The target is a GFA family protein from Phenylobacterium sp.: MKKTYHGSCHCQAVAFEVDLDLQAGTSKCDCSFCTKNRYWKAFAQAKDVRVLQGQDQLTDYQWGPKHLHLWFCKHCGARPYGTGELEELGGAFYAINLACLDDLAPEEWVAAPVFVMDGRHGEYEREADVRGHL

The starting nanobody, numbered sequentially along its chain: DVQLVESGGGLVQPGGSLRLSCAASGDSISRYSMGWYRQAPGKQRELVATISTRGSTNYADSVKGRFTISRDNAKNTVYLQMNSLRPEDTAVYYCNAHKGYLFIVLENYWGQGTLVTVSS

Predicted complex (target, then binder):
Amino acid sequence: MKKTYHGSCHCQAVAFEVDLDLQAGTSKCDCSFCTKNRYWKAFAQAKDVRVLQGQDQLTDYQWGPKHLHLWFCKHCGARPYGTGELEELGGAFYAINLACLDDLAPEEWVAAPVFVMDGRHGEYEREADVRGHL
Amino acid sequence: DVQLVESGGGLVQPGGSLRLSCAASGDSISRYSMGWYRQAPGKQRELVATISTRGSTNYADSVKGRFTISRDNAKNTVYLQMNSLRPEDTAVYYCNAHKGYLFIVLENYWGQGTLVTVSS
């Protein structure tokens, strides 16, 4: 069942709400981006996200084929979410950084199912063998 | 949406075998990576086995050589054949269907779980 969470960057210039069911699942990845950024994320459709302020305070990072917008706050560097677009999802979606959810209790967070993707080898349907460092 | 229902759990002696089934409805499993995960009391849910949309399999080290995941897309069902069972295999076993995009899980569905108990 979805629950509303409130999120922000560290300096509060960016604020948003999101409806998530964390029991539906979360993900980590051992690719270089997710490893360097400690990016533990949950997917949300755009209809479940409300950006309350500060979208204009985010810097857009993209690389490779540039399919994703990996936003970070230009002031404090925190990464509240990434965005992308897929026609099969009705358009835009968000990858929410769970570390930026202010009202996510630690007990609630650690209880959520986690898929740890083998992004070092580009194997999206395979889980990483070594994951304790993520 | 996909609904998943596990069956086949039960009590078994060490060295025995069980076959778990996961019946899917609401959508074809051909669109999803399928998997089995397990959770023992007081522990985190952990990977057991996955099978990709193209049939490629991935197993946790603790079950390699003993467990076999398979999918029958025509019957919309995924199986876990568990052989040479050990007491440490005791857990609730969950079926999973998921679909991703790069490092993001876009769709993710879980069954209710089926209890497997391995004891003398």
């Amino acid at each position: 069942m979805k629950k509303t969470y409130h999120g922000s960057c560290h300096c509060q210039a960016v604020a948003f709400e999101v409806d998530l069911d964390l029991q539906a699942g979360t993900s980590k990845c051992d690719c270089s981006f997710c490893t360097k950024n400690r990016y533990w994320k949950a997917f949300a459709q755009a209809k479940d996200v409300r950006v309350l302020q500060g979208q204009d305070q985010l810097t857009d990072y993209q690389w490779g084929p540039k399919h994703l917008h990996l936003w970070f706050c230009k002031h404090c560097g925190a990464r509240p979410y990434g965005t992308g677009e897929l026609e099969e999802l009705g358009g835009a979606f968000y990858a929410i950084n769970l570390a930026c959810l202010d009202d996510l209790a630690p007990e609630e967070w650690v209880a959520a199912p986690v898929f740890v993707m083998d992004g070092r080898h580009g194997e999206y349907e395979r889980e990483a063998d070594v994951r304790g460092h993520l | 949406d996909v609904q998943l229902v596990e069956s086949g759990g039960g009590l078994v002696q060490p060295g025995g075998s069980l076959r778990l089934s996961c019946a899917a409805s609401g959508d074809s499993i051909s669109r999803y990576s399928m998997g089995w995960y397990r959770q023992a009391p007081g522990k985190q849910r952990e990977l057991v086995a996955t099978i990709s949309t193209r049939g490629s399999t991935n197993y946790a080290d603790s079950v390699k050589g003993r467990f076999t995941i398979s999918r029958d897309n025509a019957k919309n069902t995924v199986y876990l054949q568990m052989n040479s069972l050990r007491p440490e295999d005791t857990a609730v076993y969950y079926c999973n269907a998921h679909k991703g995009y790069l490092f993001i899980v876009l769709e993710n569905y879980w069954g209710q779980g089926t209890l497997v108990t391995v004891s003398s």

All structures and binding effects described here are computed, and none has been measured.

The first variant is N58->E + L106->F. In the binder's CDR2, N58 rests against target R126 and hydrogen-bonds to the backbone of E127, while L106 in CDR3 touches target F43 and L89. The pair is predicted to be severely damaging. No reliable bound structure emerges, so contacts cannot explain the loss, and neither mutation can be singled out. The starting design remains the parent sequence.

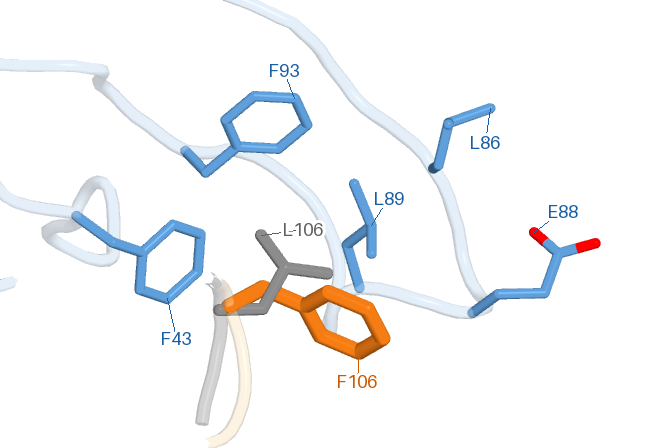
L106->F is shown near target F43 and L89, with the old side chain gray, the new one orange and target residues blue. Throughout, dashed lines are the polar contacts of just the one model drawn; some don't hold up in repeat predictions, and the text doesn't count them.

V105->P + N108->D alters CDR3, where V105 touches target F115 and M117, and N108 contacts target A24 and F115 and hydrogen-bonds to the A24 backbone. Predicted affinity decreases sharply. The binder cannot be placed with confidence. Proline may distort the loop, aspartate may break the hydrogen bond, or both.

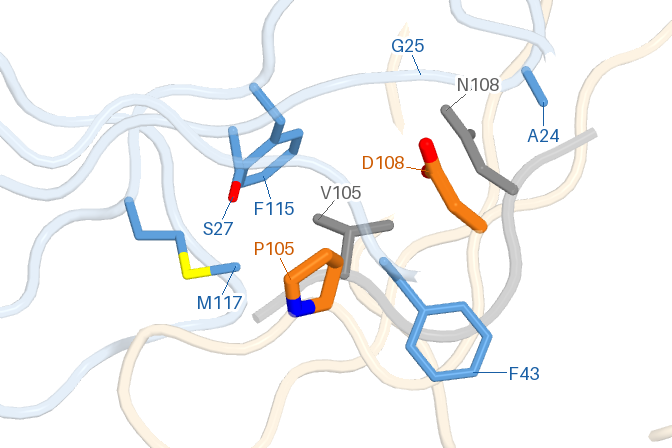
V105->P + N108->D is shown with target A24, F115 and M117.

S33->A removes a CDR1 hydroxyl that hydrogen-bonds to target E125. The mutation is predicted to be advantageous and enters the parent sequence. A33 now sits against E125, and binder T53 gains packing with the same glutamate. The smaller side chain may let E125 settle more closely against CDR2, outweighing the lost bond.

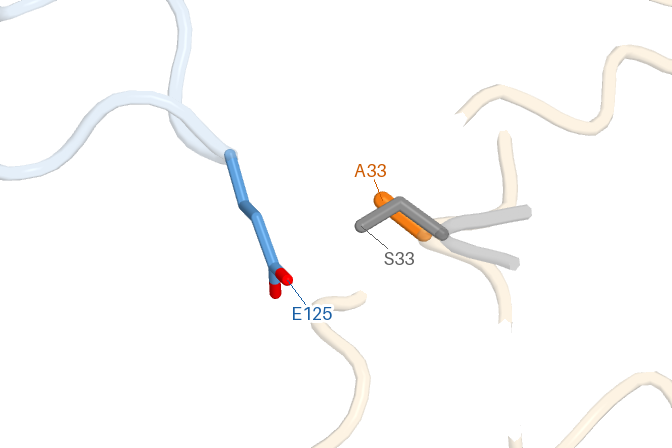
S33->A is shown beside target E125.

T53->S trims a methyl group from a CDR2 residue that touches target E125 and hydrogen-bonds to it through both backbone and side chain. It is predicted to be tolerated without benefit, and the parent sequence keeps threonine. Serine preserves the bonds but loses the packing, as binder Y37 does with target E127. The polar contacts seem to matter more here than the methyl.

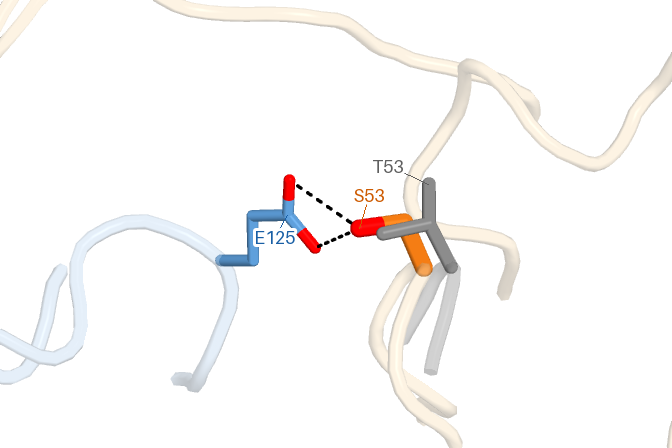
T53->S is shown next to target E125.

N108->D, now alone, replaces the CDR3 amide that lies against target A24 and F115 and bonds to the A24 backbone. This is predicted to diminish binding greatly. There is no dependable structure to inspect, but aspartate cannot donate a hydrogen bond as asparagine does, and its charge may be costly beside F115. A large predicted loss therefore does not require the earlier proline.

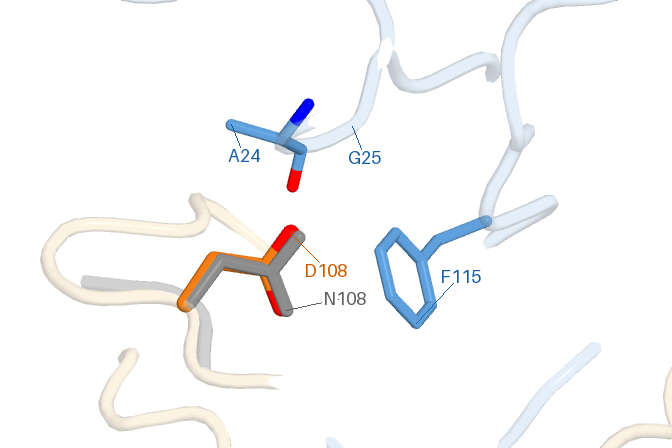
N108->D is laid onto the parent sequence's pose, near target A24, G25 and F115.

F103->L changes a CDR3 residue whose ring sits among target C29, F33, C34, Y39, K41, L68, L70 and Y124, and whose backbone bonds to target S27. Predicted affinity decreases steeply. Leucine no longer reaches F33, L70 or Y124, and its backbone bonds to K41 instead. Binder Y101 and I104 also lose touch with target L68. The pocket apparently needs the size and flat shape of the ring.

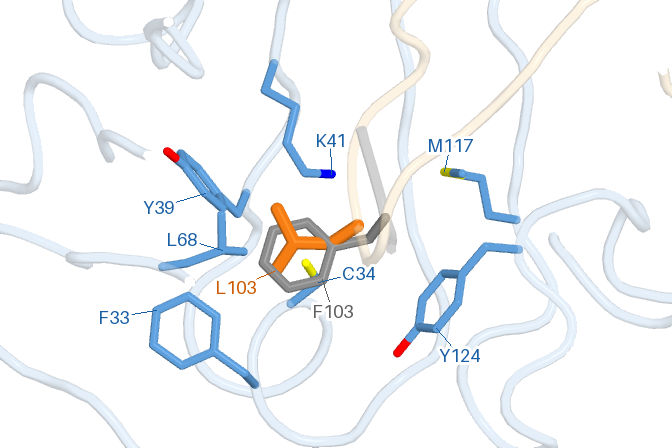
F103->L is shown among target F33, C34, Y39, K41, L68 and Y124.

S52->T adds a methyl group to a CDR2 residue lying against target E125. Predicted affinity is essentially unchanged, so serine stays. Threonine keeps that contact, and binder S56 gains a hydrogen bond to target R126. There seems to be room for the methyl but little reward for it.

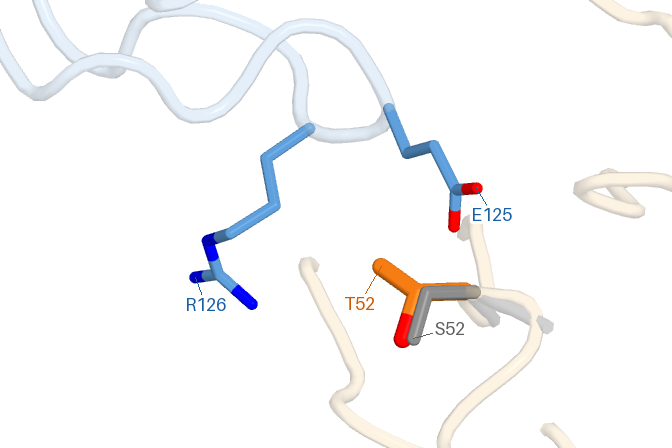
S52->T is shown with target E125 and R126.

N58->Y + V105->L enlarges the CDR2 residue that meets target R126 and the E127 backbone, along with the CDR3 residue against target F115 and M117. The variant is predicted to be damaging. Y58 touches E127 without the backbone bond, L105 adds contact with target G25, and binder framework Q44 loses its bond to the backbone of target V110. The lost bonds may outweigh the added packing, though each mutation's share is unclear.

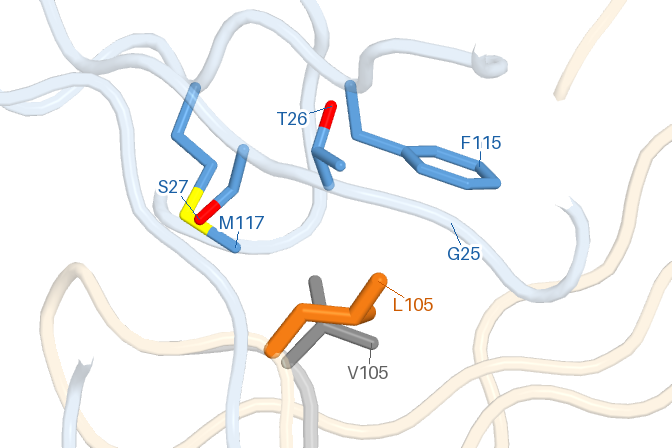
V105->L is shown near target G25, F115 and M117.

H98->R + Y101->F changes two CDR3 residues. H98 touches target F115, while Y101 lies among target H67, L68, L86 and F93 and hydrogen-bonds to H67. Together the mutations are predicted to boost binding, and both join the parent sequence. R98 keeps F115 and reaches the backbone of target E125 with a hydrogen bond. F101 gives up the H67 bond but retains the packing. Arginine may suit this acidic stretch, and phenylalanine its largely nonpolar surroundings, but neither is tested alone.

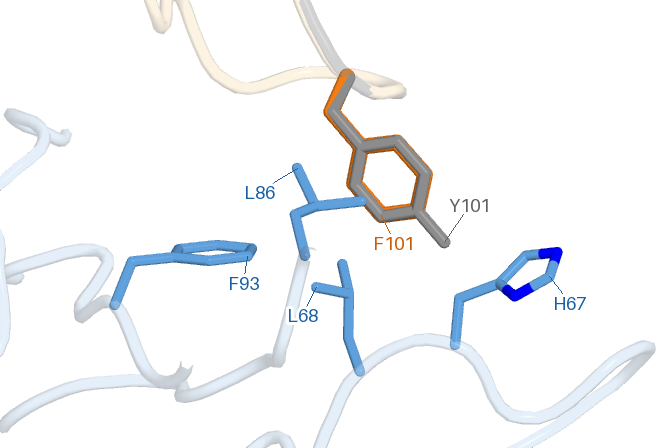
Y101->F is shown among target H67, L68, L86 and F93.

Also in CDR3, N96->Y + L102->A enlarges a residue touching target F115 and shortens one touching target H67 and L68. Predicted affinity decreases. Y96 still meets F115, but A102 only grazes target L68, M117 and Y124. Binder F103 loses its backbone bond to target S27, although binder Y37 and R98 gain bonds to the target backbone. Leucine may help seat the loop, or tyrosine may shift it.

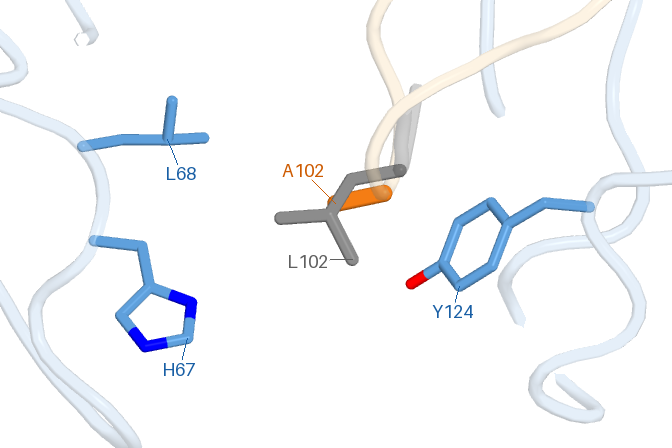
L102->A is shown with target H67, L68 and Y124.

F101->Y + L106->D restores the hydroxyl on the CDR3 ring beside target H67, L68, L86 and F93, and replaces the leucine against target F43 and L89. The combination is predicted to be highly damaging. Y101 regains its H67 bond and D106 stays against F43 and L89. Among nearby shifts, binder F103 loses its bond to target S27. Since earlier parent sequences carry Y101, the likelier main cause is a charge placed on a hydrophobic patch.

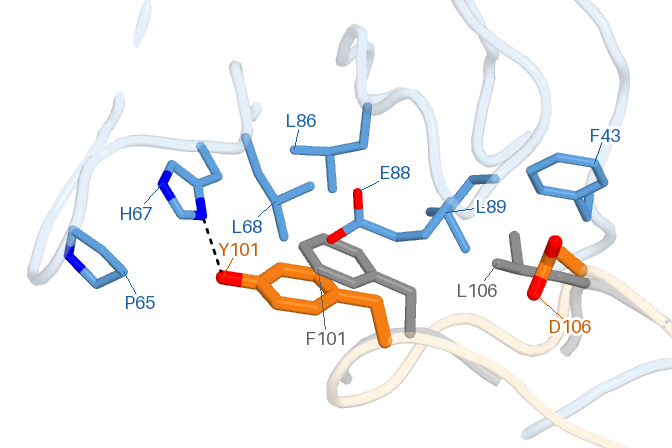
F101->Y + L106->D is shown near target F43, H67, L68, L86 and L89.

T50->V + N58->K alters CDR2, where T50 only brushes target E125 and R126, and N58 engages R126 and the E127 backbone. A large decrease in affinity is predicted. V50 remains marginal, while K58 touches E127 and forms a salt bridge with target D129. That bridge apparently fails to replace asparagine's contacts, although valine may contribute to the loss.

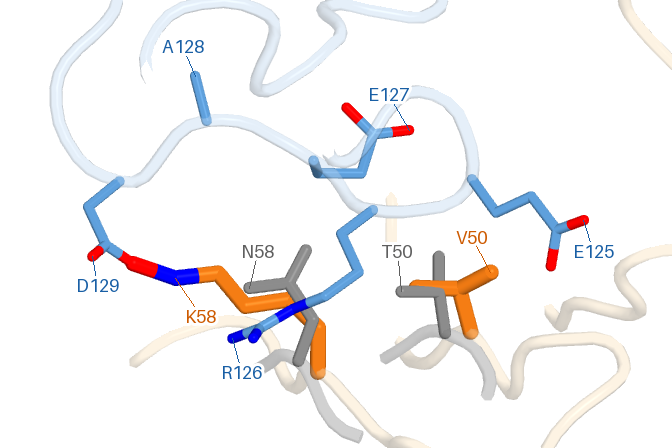
T50->V + N58->K is shown along target E125, R126, E127 and D129.

N58->Y by itself puts a ring in place of the amide that meets target R126 and the E127 backbone. It is predicted to diminish binding. Tyrosine touches target E127 and R131 and hydrogen-bonds to R131, but loses both original interactions. Every variant replacing N58 fares worse, suggesting that a short amide fits this target loop particularly well.

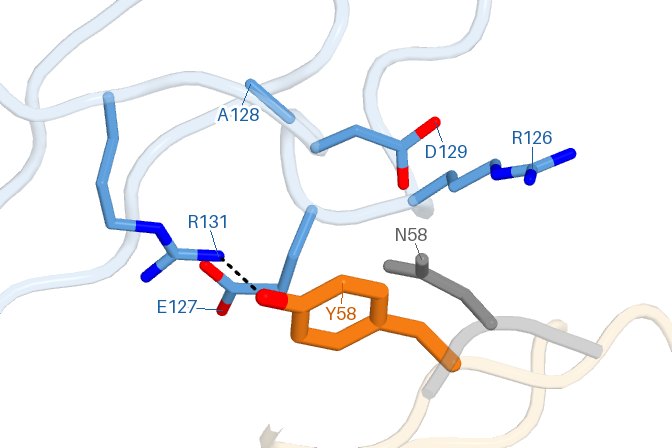
N58->Y is shown with target R126, E127 and R131.

N96->T + L106->R changes the CDR3 residues that touch target F115 and the target F43/L89 patch, respectively. Predicted affinity decreases markedly. T96 has no persistent target contact, R106 remains on the patch, and binder F101 loses target F93. As with aspartate, a charge at 106 probably suits the surface poorly, though the lost F115 contact may also count.

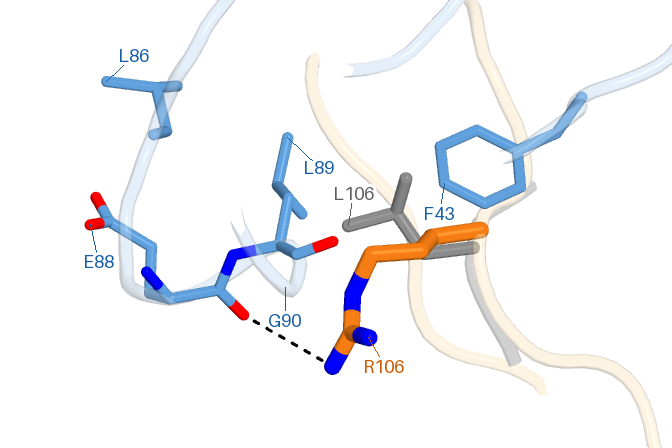
L106->R is shown near target F43, E88 and L89.

G100->V + L106->F gives a side chain to a CDR3 glycine with no lasting target contact, and enlarges the leucine against target F43 and L89. Predicted affinity increases, and this variant becomes the parent sequence. V100 reaches target M117 and Y124, while F106 keeps F43 and L89. Binder F101 trades target F93 for L89, and binder L102 loses target L68. Added hydrophobic burial is a plausible reason, though the credit cannot be divided. With F106 accommodated here, N58->E becomes the stronger suspect in the first variant.

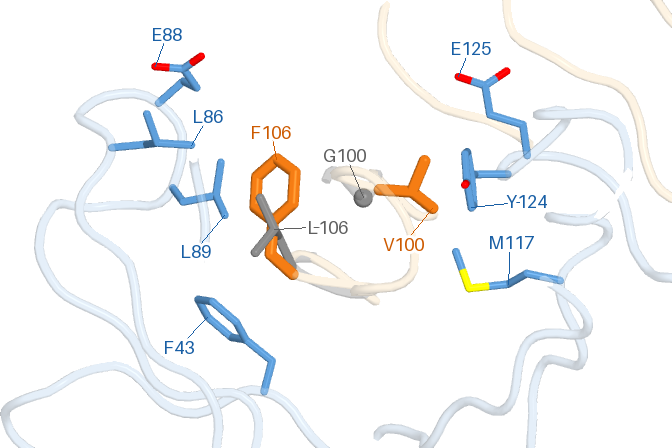
G100->V + L106->F is shown with target F43, L89, M117 and Y124.

The best design overall carries S33->A + H98->R + G100->V + Y101->F + L106->F. Its interface is modelled with confidence, and it is predicted to bind far better than the starting design.

Its sequence is: DVQLVESGGGLVQPGGSLRLSCAASGDSISRYAMGWYRQAPGKQRELVATISTRGSTNYADSVKGRFTISRDNAKNTVYLQMNSLRPEDTAVYYCNARKVFLFIVFENYWGQGTLVTVSS

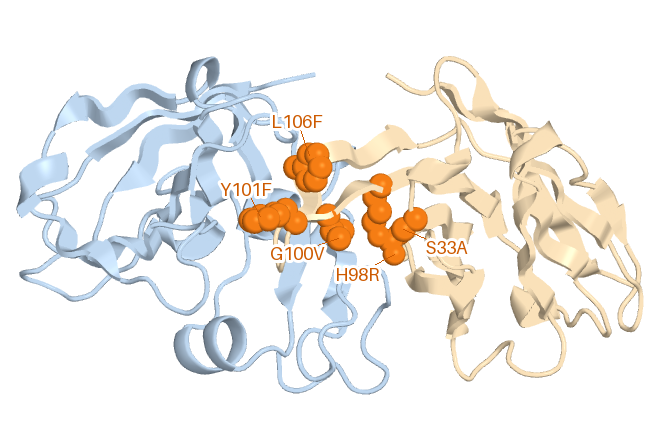
The whole final complex is shown with the target pale blue, the binder pale orange and side chains that differ from the start as orange spheres.

Against this target, the predictions favor a hydrophobic CDR3 flanked by well-placed hydrogen bonds. Binder F103 should keep its ring in the pocket lined by target F33, Y39 and L70. Around it, the best design uses nonpolar side chains: V100 against target M117 and Y124, F101 against L68 and L86, I104 and F106 against F43, and V105 against M117. Binder R98, N96 and framework Y37 and W110 gather around target F115. Support for R98, V100, F101 and F106 comes from paired mutations, and that for I104, Y37 and W110 from modelled contacts alone.

At the polar contacts, the predictions favor asparagine at binder positions 58 and 108, bonding to the backbones of target E127 and A24. They also favor small residues around target E125, with alanine at 33 and either serine or threonine at 52 and 53. They disfavor leucine at 103, aspartate at 108, and variants that carry either charge at 106 or trade the backbone bond at 58 for a new side-chain interaction.